Side-chain changes in an antibody Fv against a bacterial carboxymuconolactone decarboxylase-like protein

An arginine projects from a helix of the target, a bacterial carboxymuconolactone decarboxylase-like domain-containing protein, at a site that also takes in a short loop, neighbouring helices and an acidic chain end. The structures and outcomes described here are computed predictions that have not been verified by measurement.

Target sequence: MDQKLHDQGLANRKEVLGAEYVERSLSQADDFNQELQEVLNEYCWGKIWSGNGLDRKQRSILNLGMLAALGRSHEFKLHFRGALNNGVSIEELKDVLLQITGYCGFPAGVESFRLAREVLNEVNGE

Starting Fv: VH: QITLKESGPTLVKPTQTLTLTCTVSGFFVRSEAINWIRQPPGKALEWLGVIKVDGEKEYNAAFMSRLTITKDNSKNQVVLTMNNMDPVDTATYYCARLLGFKFRGSLGYWGQGTLVTVSS VL: DIQMTQSPSSLSASVGDRVTITCKASQDISDDLAWYQQKPGKAPKLLIYDATSRLTGVPDRFSGSGYGTDFTFTISSLQPEDIATYFCQQYKSRPWTFGQGTKLEIK

Folding the sequences together gives this model.
Amino acid sequence: MDQKLHDQGLANRKEVLGAEYVERSLSQADDFNQELQEVLNEYCWGKIWSGNGLDRKQRSILNLGMLAALGRSHEFKLHFRGALNNGVSIEELKDVLLQITGYCGFPAGVESFRLAREVLNEVNGE
Amino acid sequence: QITLKESGPTLVKPTQTLTLTCTVSGFFVRSEAINWIRQPPGKALEWLGVIKVDGEKEYNAAFMSRLTITKDNSKNQVVLTMNNMDPVDTATYYCARLLGFKFRGSLGYWGQGTLVTVSS
Amino acid sequence: DIQMTQSPSSLSASVGDRVTITCKASQDISDDLAWYQQKPGKAPKLLIYDATSRLTGVPDRFSGSGYGTDFTFTISSLQPEDIATYFCQQYKSRPWTFGQGTKLEIK
Repeated sequence: MDQKLHDQGLANRKEVLGAEYVERSLSQADDFNQELQEVLNEYCWGKIWSGNGLDRKQRSILNLGMLAALGRSHEFKLHFRGALNNGVSIEELKDVLLQITGYCGFPAGVESFRLAREVLNEVNGE
Repeated sequence: QITLKESGPTLVKPTQTLTLTCTVSGFFVRSEAINWIRQPPGKALEWLGVIKVDGEKEYNAAFMSRLTITKDNSKNQVVLTMNNMDPVDTATYYCARLLGFKFRGSLGYWGQGTLVTVSS
Repeated sequence: DIQMTQSPSSLSASVGDRVTITCKASQDISDDLAWYQQKPGKAPKLLIYDATSRLTGVPDRFSGSGYGTDFTFTISSLQPEDIATYFCQQYKSRPWTFGQGTKLEIK
């Protein structure tokens, strides 16, 4: 394991998804999934998210499209929150959801709007 | 380092308008709802209201006729305005946000508070 | 509005004692309840959320229990640094409301 890249990835992960959420997730890790968490921090969050070709705002928007297409609702909600943290505006997020609707179909689009509403309610303490 | 800090006058005369500013660091008000809470000396905390991520507001009905909350995303600031102050409004005023994603209602981050005294 | 009634209003105990504080909601709030510690001149500090869940970094001696309308906060072995006011908050519905607090002192 590249410890420097792992530590950089953990920092990126906390900045995108929220430090408190990530710390809670990692504190609940056990021997079964600890290696997965290390690989996620080093490779996904370290190597991939530190790339220079896209900024964090662009990466968050791309992730929302991919996760909606794959039907990964839990990860979609996490990265919708991450998009807010990375400075994607509500107006921009509505356009992202409409883009998903056009390219993934209305059922996926309607679901993405529902999931987005759930995240906004959670952020607002509702 | 997530911080919130309340600033504004510490002494207000009855009938005047109170304006308090919450300046945040380590996060953006465009991505987090900001709540205002006050604590009269020796009494329970009172939730005043919230400005949501999308700019919508919800106010405690007991204060809504006198209360306005606004924000400026570019300055990373939230402003509380309360009209027609009375000595009973003497309290420490706090701005606060949730601890994080999926921590409903649980206020994990608070400013240090500012005591506002309303007297002649 | 949901009223939170907290008891006792003050409490004096010795180091090592078990301390119990209660909150009662005027209507069912499920587990939408938090416990805070507030030291003089300081902002509240969140200890317990969802009635029973301890925040990371909060010592094991602090615990919460209850569901519905009756809630209990317990310090299993009181330490000198636990001198503070403790209070509950419901977040089942807005306006969010708080208990009046229990001032904890050491004999």

Numbering is sequential along each chain, without an antibody scheme. In the starting model, VH Glu32 forms a salt bridge with that arginine, target Arg81, while VH Phe101 lies against target Tyr21, Leu78 and Arg81. VH Val53 rests on target Ile90 and Val123, and both VH Lys52 and VL Arg94 pair with target Glu126. Each step alters the incumbent, the best design so far, and is compared with it.

With VH Glu32Gln/VL Arg94Ser in place in step 1, the Fv is predicted to bind far worse than the starting design. The original residues supply salt bridges to target Arg81 and Glu126 and a hydrogen bond to the target Asn124 backbone, and the variant cannot be placed reliably. Losing both charge pairs is a plausible cause, though their shares cannot be separated.

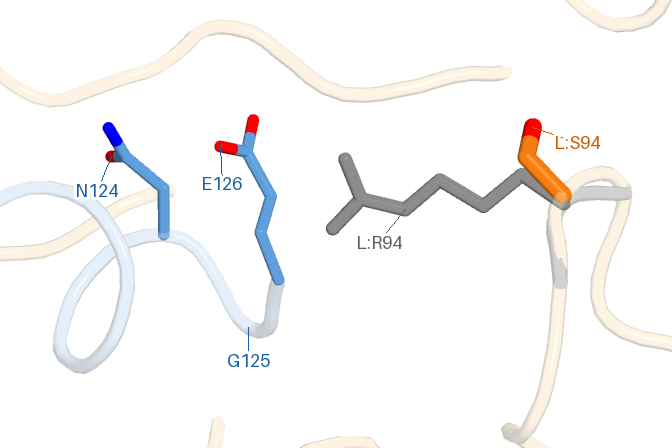
VL Arg94Ser beside target Asn124, Gly125 and Glu126, with the old side chain gray, the new one orange and target residues blue. In every panel, a dashed line is a polar contact in that particular model; the description keeps to bonds found in a majority of the models.

In step 2, VH Phe28Pro/Phe103Ser gives a predicted gain in affinity and becomes the incumbent. In CDR-H1, Phe28 only grazes target Asn85, whereas proline settles against it. In CDR-H3, serine gives up the contact of Phe103 with target Arg24. Proline's compact ring may fit better and stiffen its loop, but either change could account for the gain.

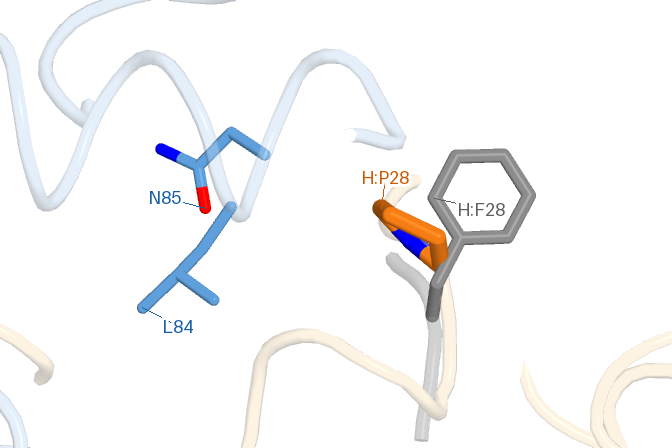
VH Phe28Pro with target Leu84 and Asn85.

The modelled binding of VH Leu99Pro/VL Asp32Ser, in step 3, parallels that of the incumbent, which stays. Proline retains little of the leucine's packing against target Glu20, and VL position 32 makes no lasting contact in either form. VH Lys52 gains packing on target Glu126, which may offset the loss.

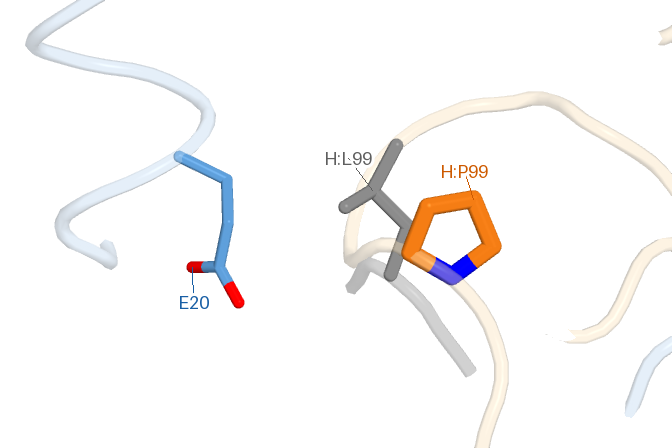
VH Leu99Pro with target Glu20.

In a word, the prediction for step 4, VH Glu32Asp/Gly100Gln, is neutral, and neither change is kept. The shorter aspartate still reaches target Arg81. In CDR-H3, glutamine replaces a glycine that skims that arginine and adds a hydrogen bond to the target Leu17 backbone, without net benefit for the pair.

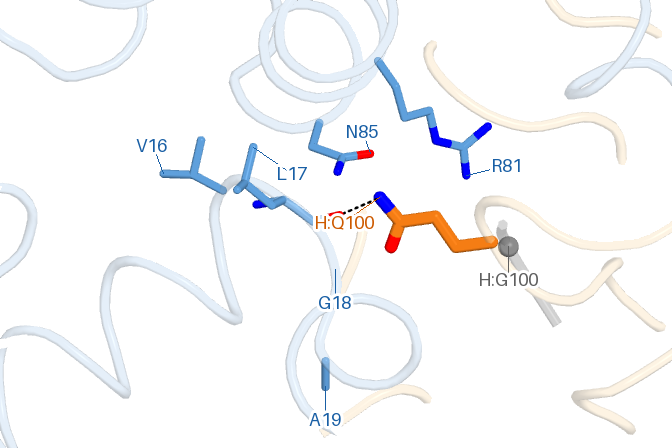
VH Gly100Gln near target Leu17, Arg81 and Asn85.

Step 5, VH Leu98Ala/Arg104Pro, pushes predicted binding sharply downward. Both original CDR-H3 residues only brush the target's final stretch, Glu122 to Glu126, yet the variant has no dependable bound arrangement. Such light contacts do not explain the loss; a smaller side chain or proline's constrained backbone may distort the loop.

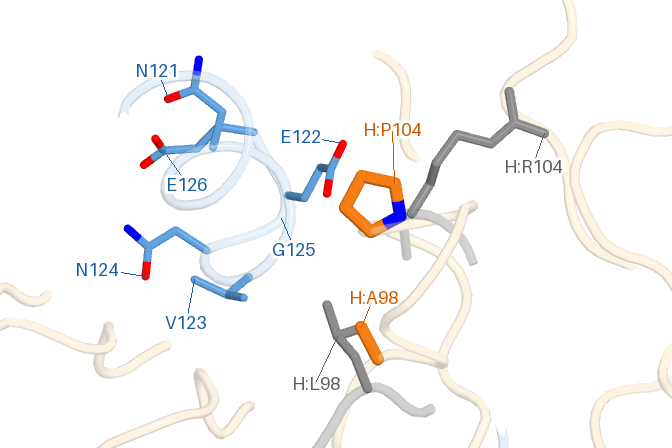
VH Leu98Ala/Arg104Pro with target Asn121 through Glu126.

With VH Phe101Tyr in place in step 6, the Fv is expected to match the incumbent, so phenylalanine stays. Its ring contacts target Tyr21 in the incumbent, and tyrosine reaches target Leu78 as well. VH Ala33 and Lys52 also gain packing on target Asn124 and Glu126, respectively. This partly hydrophobic patch seems to accept either aromatic ring.

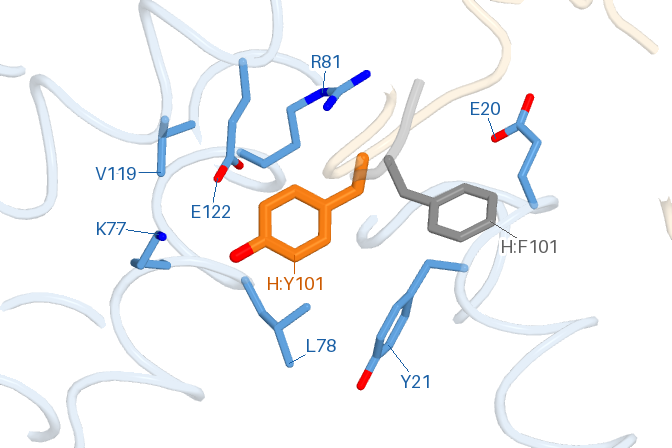
VH Phe101Tyr among target Tyr21, Lys77, Leu78 and Arg81.

In step 7, VH Glu58Arg/VL Arg94Lys yields parity in predicted affinity and is set aside. The VH change removes a negative charge close to target Glu126 but establishes no contact of its own. The VL lysine loses the arginine's salt bridge to that glutamate and its bond to the target Asn124 backbone. Relieved repulsion and lost bonds may cancel.

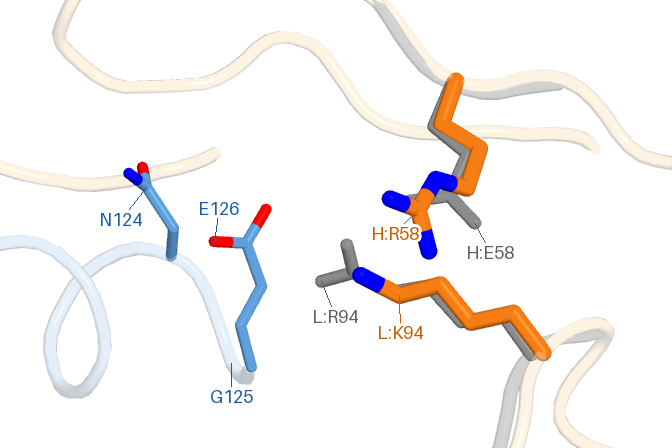
VH Glu58Arg/VL Arg94Lys with target Asn124, Gly125 and Glu126.

The VH Glu32Gln/Asp54Val variant of step 8 falls short of the incumbent in computed binding. Glutamine forfeits the salt bridge to target Arg81 and merely grazes target Asn85. In CDR-H2, valine packs on target Ile90, which aspartate hardly reaches; VH Lys52 also gains packing on target Glu126, and VH Arg97 no longer sits near the like charge of target Arg81. Because these shifts look favorable, the missing bridge is the likelier cause, although it is not isolated.

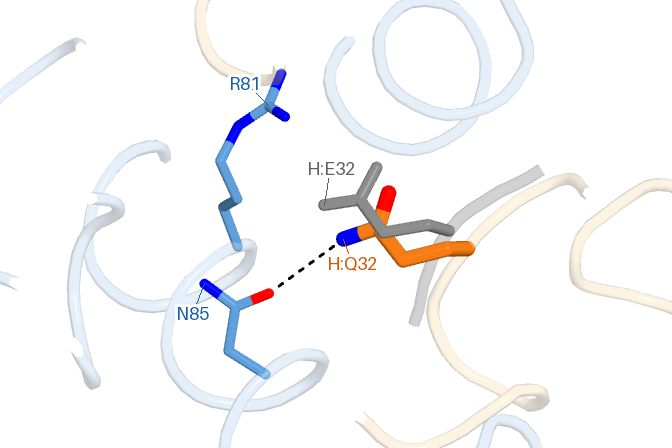
VH Glu32Gln with target Arg81 and Asn85.

For step 9, VH Ser31Tyr/Leu98Arg, the prediction is, in short, far worse. Serine lies against target Leu84 and hydrogen-bonds to target Asn85, while leucine lightly touches target Glu122 through Gly125. The model finds no convincing placement for the variant. Crowding by tyrosine, or a charge in place of hydrophobic leucine, could be responsible.

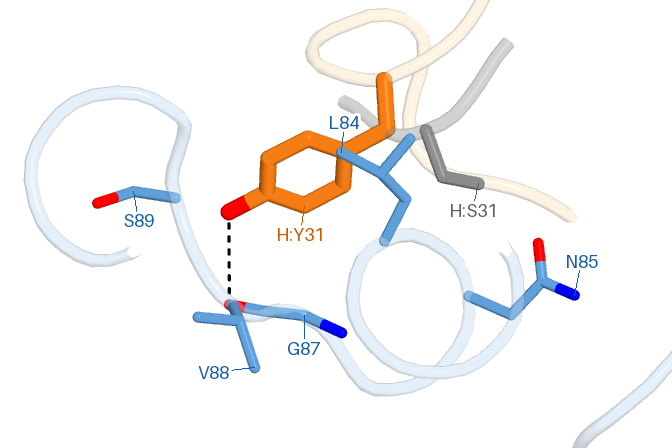
VH Ser31Tyr near target Leu84, Asn85 and Val88.

Step 10, VH Leu99Arg/Arg104Leu, drives modelled binding steeply down. The original leucine rests on target Glu20, and the original arginine skims the target's chain end. A new arginine might seem suited to target Glu20, but the variant's position is too uncertain to show any pairing. The contacts leave the loss unexplained, and CDR-H3 shape may again matter.

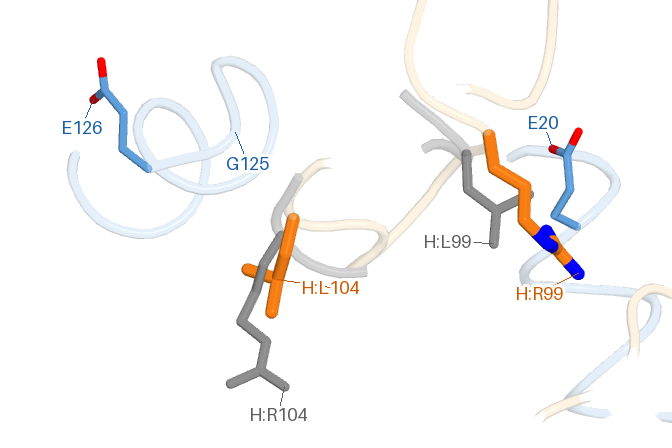
VH Leu99Arg/Arg104Leu with target Glu20, Gly125 and Glu126.

With VH Ser31Arg in place in step 11, the Fv is predicted to fall far below the incumbent. Serine's contacts with target Leu84 and Asn85 give way to an unresolved binding mode. This change suffices alone, suggesting that a long, charged side chain fits poorly where the target helix turns into its loop.

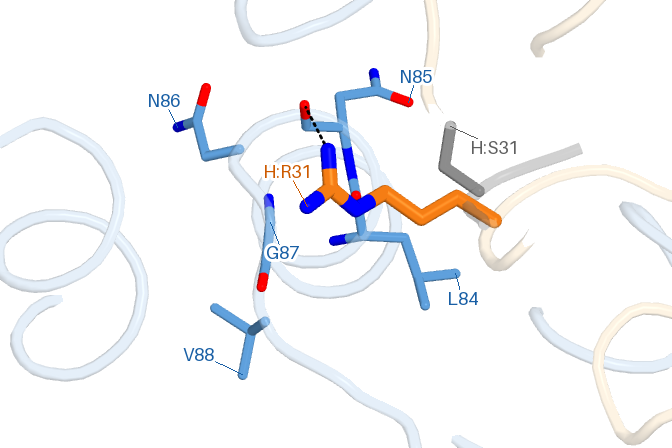
VH Ser31Arg beside target Leu84 through Val88.

In step 12, VL Leu55Ile/Trp96Val leaves predicted affinity about level and is not retained. Isoleucine in CDR-L2 loses the contact with target Glu20, and the much smaller valine in CDR-L3 loses the one with target Gly125. Both contacts therefore seem dispensable in this background.

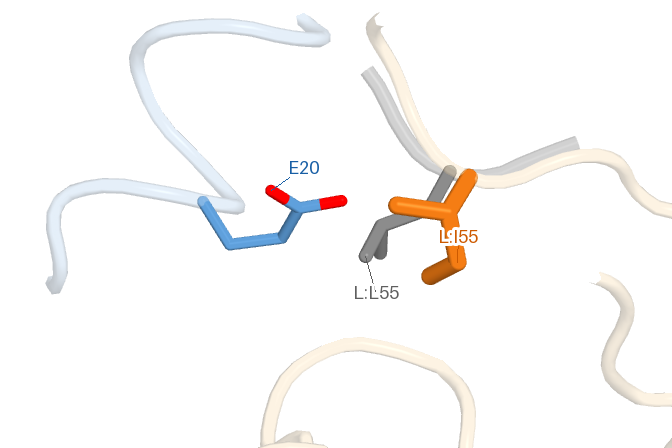
VL Leu55Ile with target Glu20.

The VH Ser31Asn variant of step 13 far outperforms the incumbent in predicted binding and replaces it. Asparagine keeps the packing on target Leu84 and trades serine's bond to target Asn85 for hydrogen bonds to the backbone of target Leu84 and Val88. Its amide apparently reaches the exposed backbone at the helix end without the bulk of tyrosine or arginine. Elsewhere, VH Pro28 takes over from VH Arg30 against target Gly87, and VL Thr56 gains packing and a backbone hydrogen bond with target Glu20.

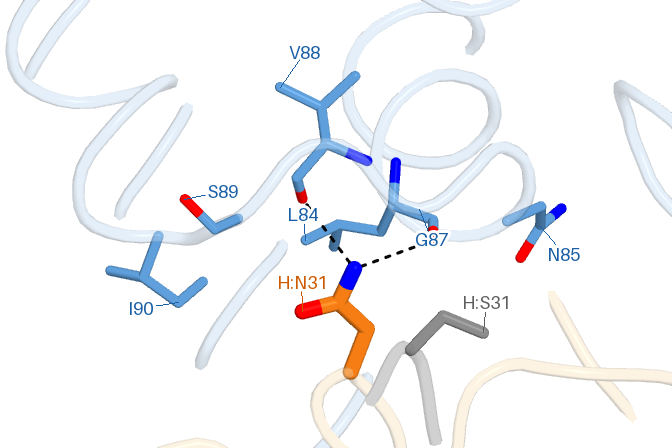
VH Ser31Asn near target Leu84, Asn85, Gly87 and Val88.

In a word, the prediction for step 14, VH Glu32Asp/VL Leu55Ile, is better, and both changes are carried forward. Aspartate preserves the bridge to target Arg81, and isoleucine here preserves the packing on target Glu20. VH Pro28 loses its contact with target Gly87, and VL Thr56 loses packing on target Glu20 and a hydrogen bond to target Glu23. These contacts do not explain the gain. Each change belongs to an earlier neutral pair, so context may matter.

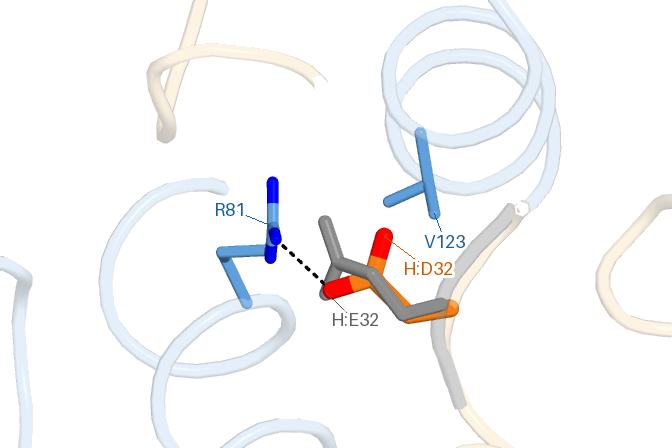
VH Glu32Asp with target Arg81 and Val123.

Step 15, the reversion VH Asn31Ser, pushes computed binding far downward. Serine still lies on target Leu84 and makes a backbone hydrogen bond with target Arg81, while VH Ala33 gains packing on target Asn124. The bonds to the target Leu84 and Val88 backbone disappear, supporting the inference that they underlie asparagine's advantage.

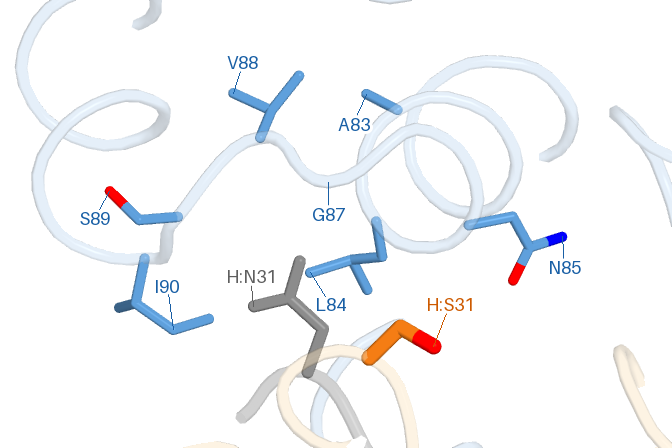
VH Asn31Ser near target Leu84, Asn85 and Val88.

The best design overall is that of step 14, which carries VH Phe28Pro/Ser31Asn/Glu32Asp/Phe103Ser and VL Leu55Ile. It is predicted to bind far better than the starting Fv, with a confidently modelled interface.

Final Fv: VH: QITLKESGPTLVKPTQTLTLTCTVSGFPVRNDAINWIRQPPGKALEWLGVIKVDGEKEYNAAFMSRLTITKDNSKNQVVLTMNNMDPVDTATYYCARLLGFKSRGSLGYWGQGTLVTVSS VL: DIQMTQSPSSLSASVGDRVTITCKASQDISDDLAWYQQKPGKAPKLLIYDATSRITGVPDRFSGSGYGTDFTFTISSLQPEDIATYFCQQYKSRPWTFGQGTKLEIK

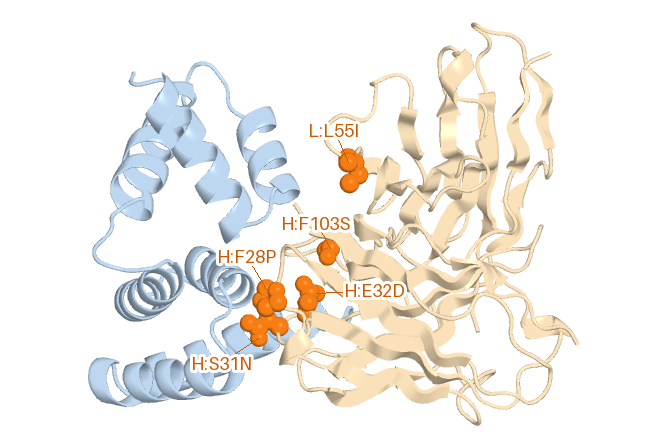
The whole final complex, with the target pale blue, the Fv pale orange and the side chains that differ from the start as orange spheres.

The predictions most clearly favor asparagine at VH 31, bonding to the backbone of target Leu84 and Val88, beside an acid at VH 32 that pairs with target Arg81. Either phenylalanine or tyrosine serves at VH 101 against target Tyr21 and Leu78. The favored interface also retains hydrophobic VH Val53 on target Ile90 and Val123, positive VH Lys52 and VL Arg94 at target Glu126, and hydrogen bonds from VL Tyr49 and Thr56 to target Arg24 and Glu20, although none of these is tested alone. VH Pro28, Asp32 and Ser103 and VL Ile55 are supported only as members of pairs. The predictions argue against serine or bulky residues at VH 31 and, on the evidence of paired changes, against neutralizing VH 32 or replacing VH Leu98 and Arg104, however slight their direct contacts.